Mutating a minibinder against an Asp23/Gls24 family protein

The target is an Asp23/Gls24 family envelope stress response protein from Caldisericota. The site comprises a strand, a neighboring helix and nearby loops.

Target sequence: MAKIIITENAIKKIAAYSTIECYGVVGLAPKTFYDKILRTLKVEEYEAGVDVDIKSNDNVKITLYVIIQGGTNVLEIANTIISQVSYKVKQLTKIKNVDVDVIIKGIKGEE

Starting binder, 89 residues: MIISEEEFKAKLLEALKKRLAEVDEDPDGILILDYVVPKPDLNKFPFPGFYIVVRRIKDGLTLRIGTEPFDSVEAEKAAIQAAIDALEQ

Computed backbone of the complex, before any changes:
């Protein structure tokens, strides 16, 4: 490759796959509140559950829309998502500052 | 504002009860509660009909809790009452 350019789509893919690998995450959800469908996104839809705002070469903000497994400590899982996604994005893109917001859209299989 | 988990639970309960009393007169209103909690462990939260925005900062987690738009006043009141009941157990 002559040059690698970090794109919004590359960041979205890294963030999406990192999120679904986290313990307690059922999946990504659509970001709109009016969908009336509280469902997980299929693999080909994952980017619809991620917003990326590239503020500069060294600053990016990522917003993740997730459904968490019922019976878990959802705030602890969200904190873990933040750590894992921030780590993976930094590791693969070399961006210095990665801010991650997690929006918990729902809980599946509540106990 | 930085508060303990116990204070956050109390503030959340207060906000839920206030919103429940206001829904009939302000059906388009929304509940938003926004605090920094150093070590949140709110096992009975979240509840159906709510969303939580979580962001990590140096002093803990920024938690913003809000309600999704509900199909009706009755649906919102039921969700809020269920959340109050869960927090008081």
């Amino acid at each position: 490759m002559a040059k690698i350019i970090i794109t919004e789509n590359a960041i979205k893919k890294i963030a999406a796959y990192s999120t679904i690998e986290c313990y307690g995450v059922v999946g990504l959800a659509p970001k709109t509140f009016y969908d009336k469908i509280l469902r997980t996104l299929k693999v080909e839809e994952y980017e619809a559950g991620v917003d990326v705002d590239i503020k500069s070469n060294d600053n990016v903000k990522i917003t993740l829309y997730v459904i968490i497994q019922g019976g878990t400590n959802v705030l602890e899982i969200a904190n873990t998502i933040i750590s894992q996604v921030s780590y993976k994005v930094k590791q693969l893109t070399k961006i210095k500052n990665v801010d991650v917001d997690v929006i918990i859209k729902g809980i599946k299989g509540e106990e | 504002m930085i508060i303990s988990e116990e204070e956050f639970k109390a503030k959340l309960l207060e906000a839920l009860k206030k919103r429940l009393a206001e829904v009939d007169e302000d059906p388009d209103g929304i509940l938003i509660l926004d605090y920094v909690v150093p070590k949140p462990d709110l096992n009975k939260f979240p509840f159906p009909g709510f969303y939580i925005v979580v962001r990590r900062i140096k002093d803990g987690l920024t938690l913003r809790i809000g309600t999704e738009p509900f199909d009706s006043v009755e649906a919102e009141k039921a969700a809020i009452q269920a959340a109050i009941d869960a927090l008081e157990q």

At the start, binder I52 and V54 form backbone hydrogen bonds with I104 and V102 of the target's strand, while binder R56 reaches N79, I82 and S83 on the target's helix. All structures and mutation effects here come from computational prediction, not measurement. Each round mutates the template, the best design so far, and the word "position" always refers to the binder.

What follows from P to T at position 40 with R to E at position 55? The variant underperforms in silico and cannot be placed reliably. In the template, binder P40 rests on target L75, and binder R55 forms a salt bridge with target D101. Glutamate would probably repel that aspartate, though either mutation could be responsible.

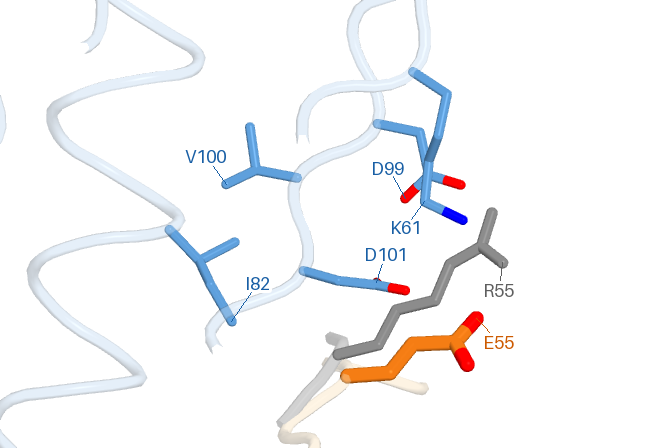
R to E at position 55 near target K61, D99 and D101, with the old side chain gray, the new one orange and target residues blue. Throughout, dashed lines are the polar contacts of just the one model drawn; the text follows the consensus of the predictions, so the two can differ.

How does V to I at position 54 fare with L to T at position 61? The predicted effect is negative, and the binding mode becomes uncertain. These binder strand positions originally face target A78 and N79, respectively, so reshaping them may spoil the fit against the helix.

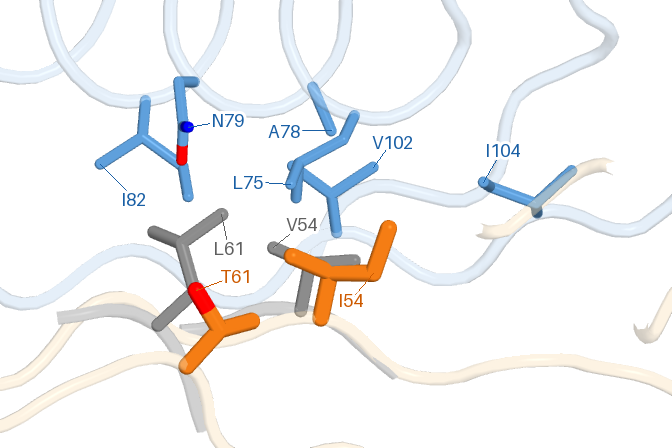
V to I at position 54 and L to T at position 61, near target A78, N79 and V102.

What about L to Y at position 61 with E to D at position 68? This pair outperforms in silico and becomes the template. Where leucine only leaned on target N79, tyrosine hydrogen-bonds to it and lies against target L75. Position 68 trades contact with target F33 for a salt bridge to target K105. Binder L42 and N43 also engage target T72, V74 and L75, although binder V54, R56 and L63 lose some helix packing. Both mutations plausibly contribute.

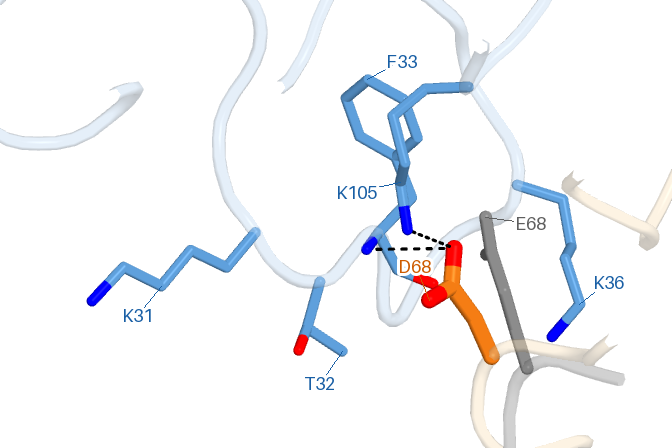
E to D at position 68 near target F33 and K105, with the old binder laid onto the new pose.

What comes of L to P at position 42 with N to E at position 43? The predicted effect is strongly negative, leaving no trustworthy model of the complex. Binder L42 normally covers target V74 and L75, while binder N43 hydrogen-bonds to the backbone of target T72 and V74. Proline may distort this loop, and glutamate lacks asparagine's side-chain hydrogen-bond donor.

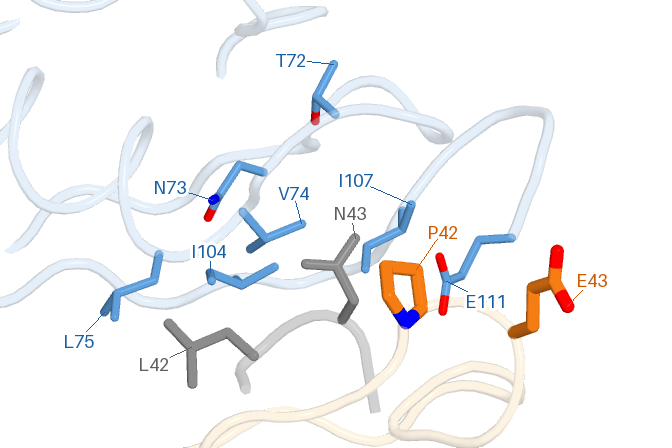
L to P at position 42 and N to E at position 43 near target T72, V74 and L75, with the variant laid onto the earlier pose.

How do F to A at position 50 and R to K at position 55 compare with the template? They underperform in silico. Position 50 only grazes target K105 either way, and lysine keeps the salt bridge to target D101 while adding one to D99. However, binder I52 stops packing against target I104, and removing the phenylalanine might weaken the binder's own fold.

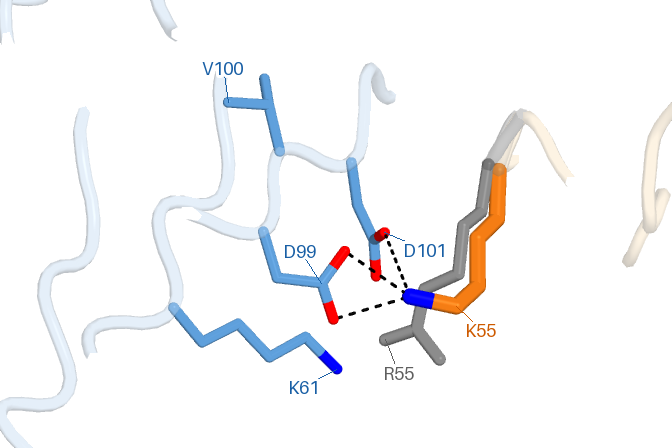
R to K at position 55 near target K61, D99 and D101.

What happens with Y to P at position 61 and P to E at position 69? The variant underperforms by a wide margin in silico, with no dependable placement. Proline cannot mimic tyrosine's contacts with target L75 and N79, and it generally disrupts strands. Glutamate may also loosen the loop that meets target T32 and K36.

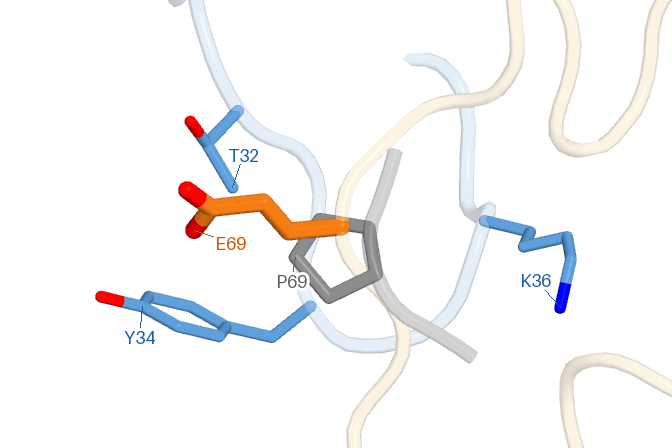
P to E at position 69 near target T32, Y34 and K36.

And Y to Q at position 51 with V to A at position 54? The predicted effect is strongly negative, and the arrangement is unresolved. In the template, binder Y51 lies across target I103 and K105, and binder V54 pairs with target V102. Both replacements offer less nonpolar surface and favor strands less, which may undermine that pairing.

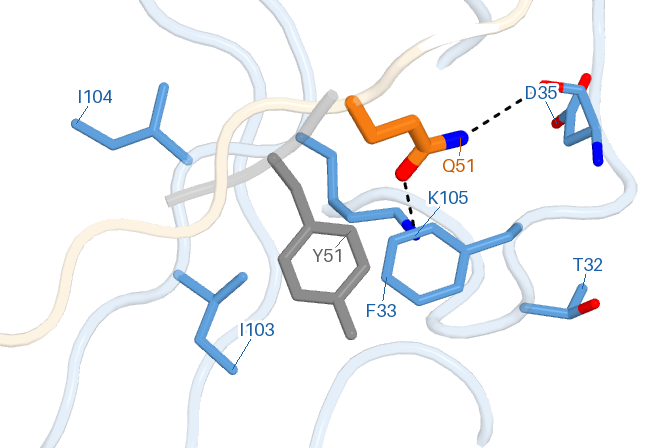
Y to Q at position 51 near target I103 and K105.

Where does P to M at position 40 with R to I at position 56 lead? It greatly underperforms in silico and yields no credible complex. Isoleucine cannot make arginine's side-chain hydrogen bonds to target N79 and S83, while methionine may relax the loop beside target L75.

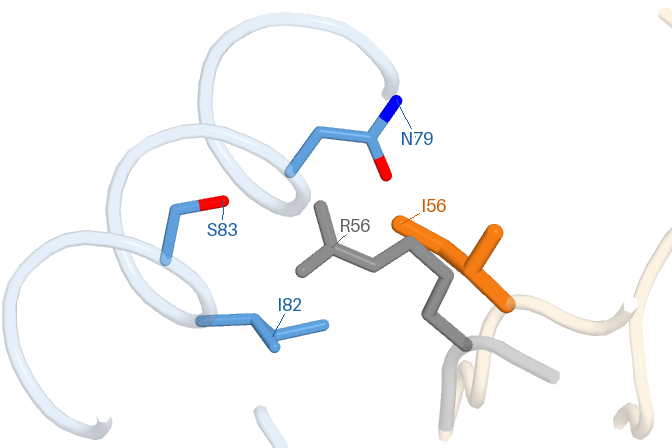
R to I at position 56 near target N79, I82 and S83.

What results from V to I at position 54 with P to S at position 69? The predicted effect is large and negative. Isoleucine keeps the backbone pairing with target V102 and reaches target A78. Serine, however, gives up proline's contacts with target T32 and K36 and merely brushes Y34, while binder N43 releases target T72 and V74. These loop losses may outweigh the added packing.

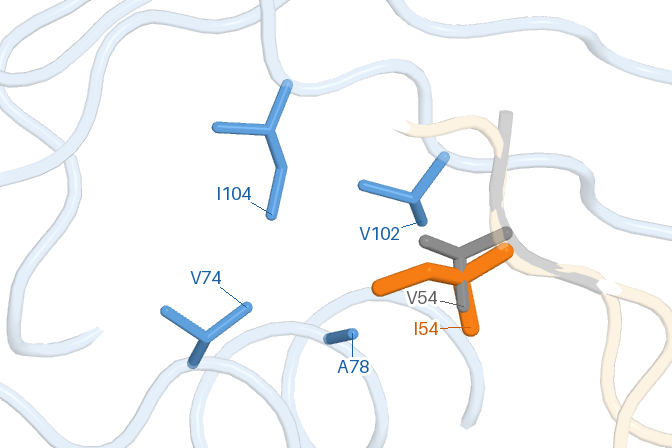
V to I at position 54 near target A78 and V102.

How does P to F at position 46 fare with A to E at position 75? It outperforms in silico, and both mutations carry forward. Phenylalanine retains proline's contacts with target I104 and I107 and extends to V74, although binder I52 loses its packing on target I104. Position 75, in a binder helix, goes from no lasting contact to grazing target K36. A larger nonpolar side chain at position 46 may suit the hydrophobic patch, but neither mutation is tested alone.

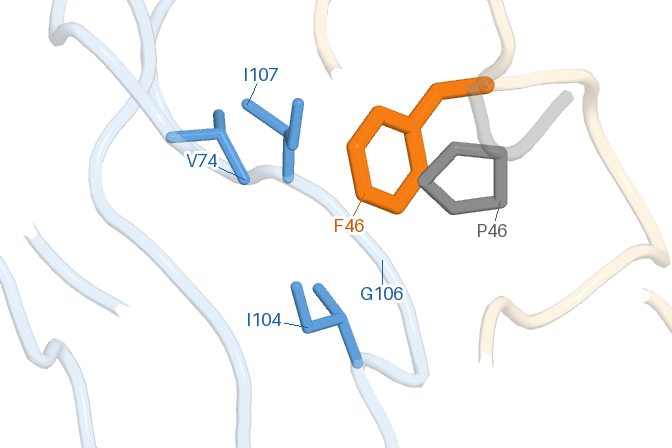
P to F at position 46 near target V74, I104 and I107.

What about K to R at position 39 with R to V at position 55? The predicted effect is negative. The new arginine packs against target L75, which lysine hardly reached, and forms a salt bridge with target E76. Valine still touches target D101 but cannot pair with its charge, a loss that may exceed the gain.

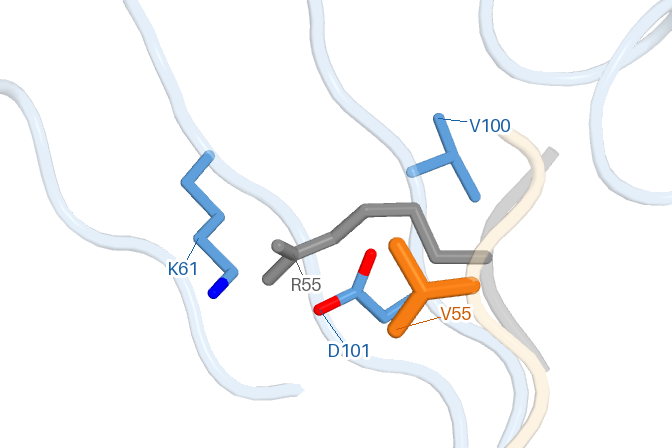
R to V at position 55 near target K61 and D101.

What follows from L to F at position 42 with P to L at position 69? The pair underperforms severely in silico, and its contacts cannot be read reliably. Phenylalanine may be too bulky for leucine's place on target V74 and L75, and losing proline may unsettle the loop along target T32, Y34 and K36.

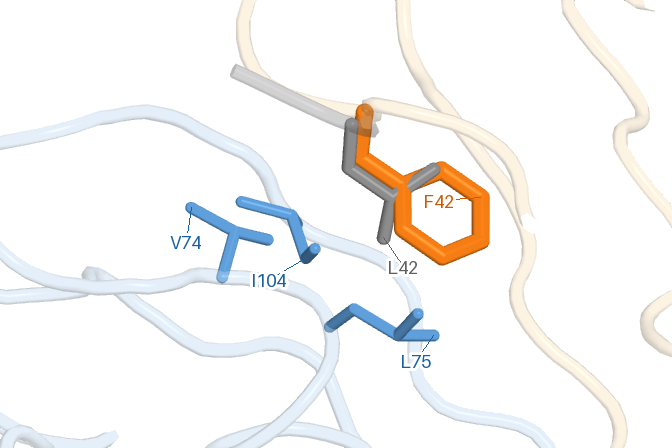
L to F at position 42 near target V74, L75 and I104.

What happens with F to P at position 46 and Y to L at position 61? The predicted effect of restoring these starting residues is strongly negative. Position 46 keeps only target I107, and position 61 shifts from target L75 to N79. Some original helix packing returns, but binder L42 and N43 lose contacts with target V74 and T72, suggesting that one or both larger side chains help seat that loop.

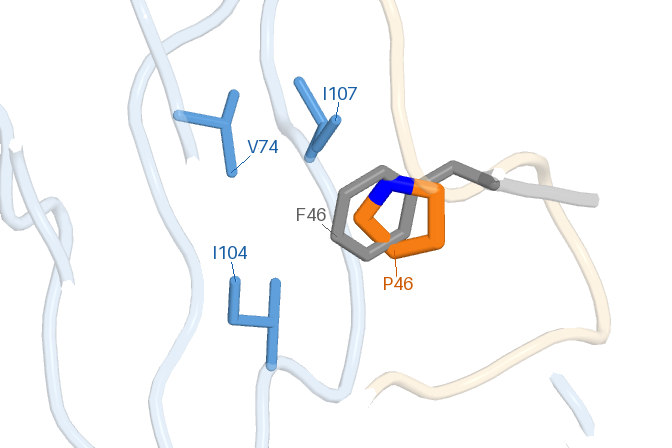
F to P at position 46 near target V74, I104 and I107.

How do Y to I at position 61 and D to F at position 68 fare? They greatly underperform in silico. Isoleucine still meets target L75, but phenylalanine replaces the salt bridge to target K105 with packing on F33 and K105. Binder Y51 also leaves target K105, and binder R56 loses a hydrogen bond to target N79. The new packing appears to be a poor exchange.

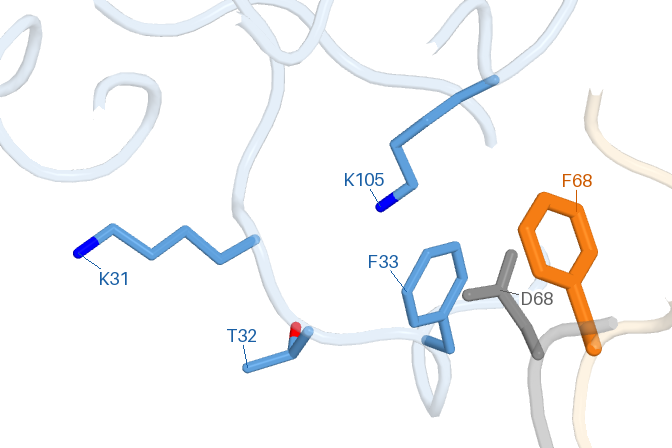
D to F at position 68 near target T32, F33 and K105.

What comes of R to N at position 56 with P to I at position 69? The variant underperforms heavily in silico, and where it sits on the target is unclear. Asparagine is polar but probably too short to span target N79, I82 and S83 as arginine does. Isoleucine removes the rigid proline ring that rests on target T32 and Y34, so either mutation could be at fault.

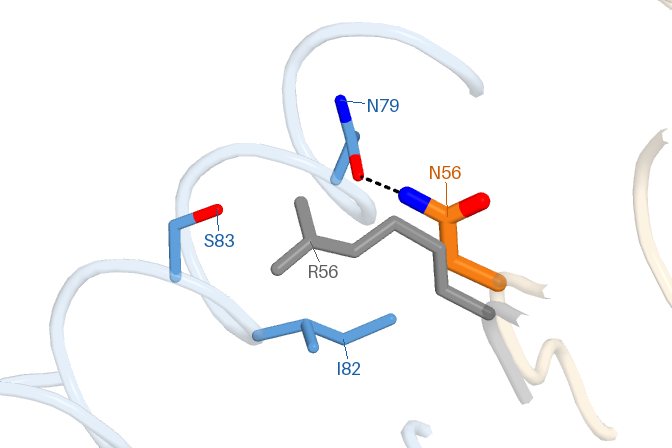
R to N at position 56 near target N79, I82 and S83.

And I to R at position 52 with D to F at position 68? The predicted effect is strongly negative. Arginine preserves the backbone bond to target I104, while position 68 loses its salt bridge to target K105 and binder P69 moves from target T32 toward F33. This second poor result with phenylalanine casts suspicion on it without isolating it.

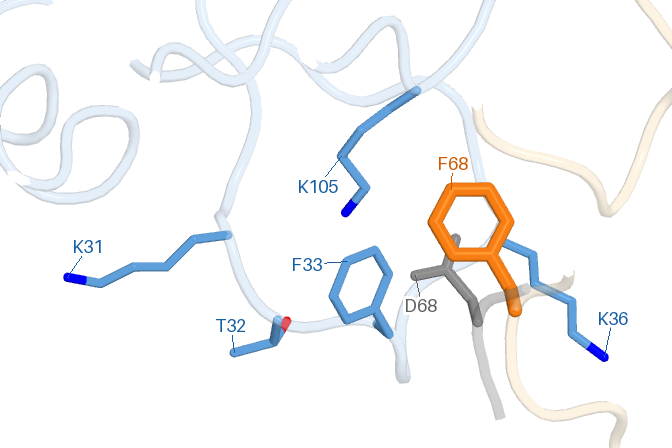
D to F at position 68 near target F33, K36 and K105.

Where do R to H at position 56 and D to A at position 68 lead? They underperform by a wide margin in silico. Histidine stays against target I82 but loses arginine's hydrogen bonds to N79 and S83. Alanine touches target F33 and gives up aspartate's contact with T32 and salt bridge to K105. Losing polar contacts in both places is a likely explanation.

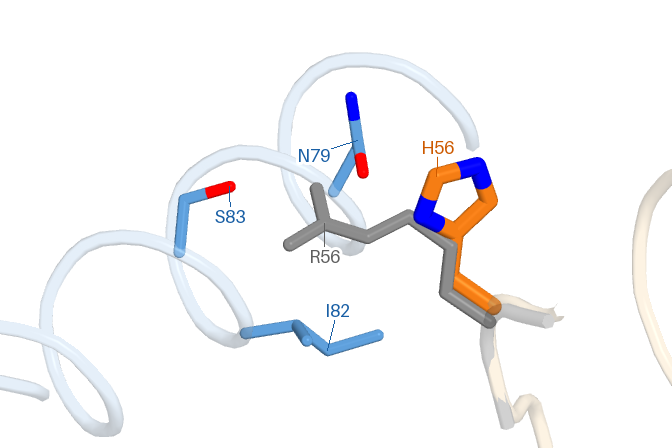
R to H at position 56 near target N79, I82 and S83.

What results from F to M at position 46 with E to Q at position 75? The predicted effect is positive, and the variant becomes the template. Methionine keeps target I104 and I107 and exchanges V74 for G106, while position 75 loses its faint contact with target K36. The flexible methionine may follow this surface better than a rigid ring, though its contribution cannot be separated from glutamine's.

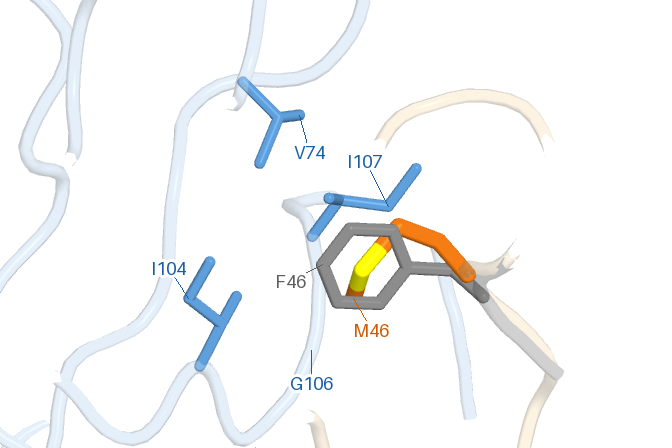
F to M at position 46 near target V74, I104, G106 and I107.

How do K to P at position 39 and Q to E at position 75 compare with the template? They greatly underperform in silico. Position 39 only skims target L75 before and after, and glutamate regains a marginal contact with target K36. The contacts do not explain so large a drop, although proline might strain the binder's loop.

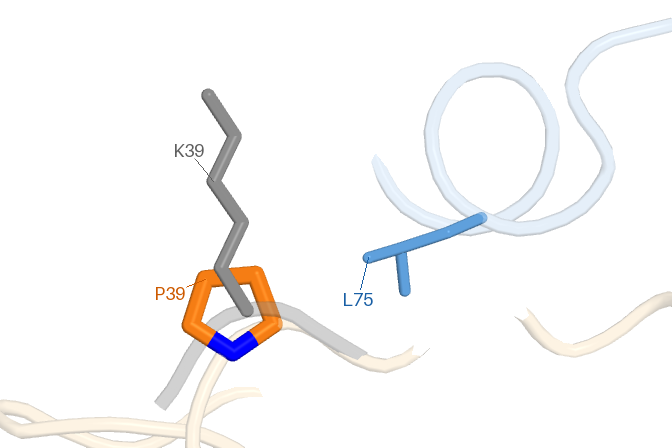
K to P at position 39 near target L75.

The best design overall comes from the round that introduces binder M46 and Q75. It far outperforms the starting binder in silico and has a confidently predicted interface. Relative to the start, it carries P to M at position 46, L to Y at position 61, E to D at position 68 and A to Q at position 75.

Final binder: MIISEEEFKAKLLEALKKRLAEVDEDPDGILILDYVVPKPDLNKFMFPGFYIVVRRIKDGYTLRIGTDPFDSVEQEKAAIQAAIDALEQ

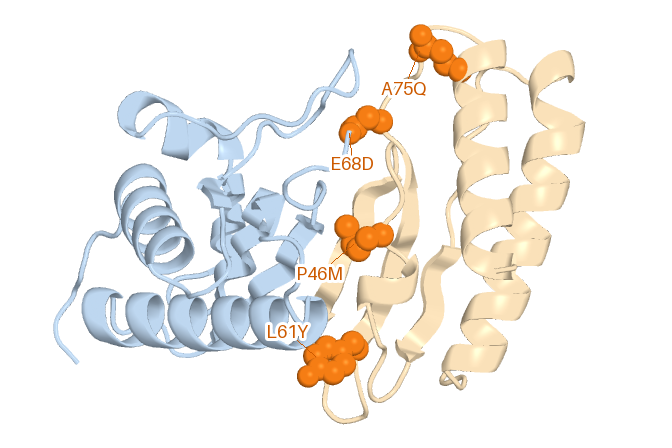
The whole final complex, with the target pale blue, the binder pale orange and the side chains that differ from the start as orange spheres.

The predictions favor a binder strand that pairs with target V102 and I104 through the backbone of positions 54 and 52, with binder Y51 and V53 covering target I103. Around it they favor polar anchors: arginine at position 55 for target D101, arginine at position 56 for target N79 and S83, and aspartate at position 68 for target K105. The hydrophobic surface is best served by leucine at position 42 on target V74 and L75, tyrosine at position 61 on target L75, and a sizable nonpolar residue such as methionine at position 46 on target I104 and I107. In the loops, binder P40 also meets target L75, binder N43 bonds to the backbone of target T72 and V74, and binder P69 rests on target T32 and Y34.

Because the mutations come in pairs, each single preference remains an inference. With that caution, the predictions argue against replacing the proline at position 69 or the arginines at positions 55 and 56, putting proline at positions 39, 42, 46 or 61, and trading the salt bridge at position 68 for packing on target F33.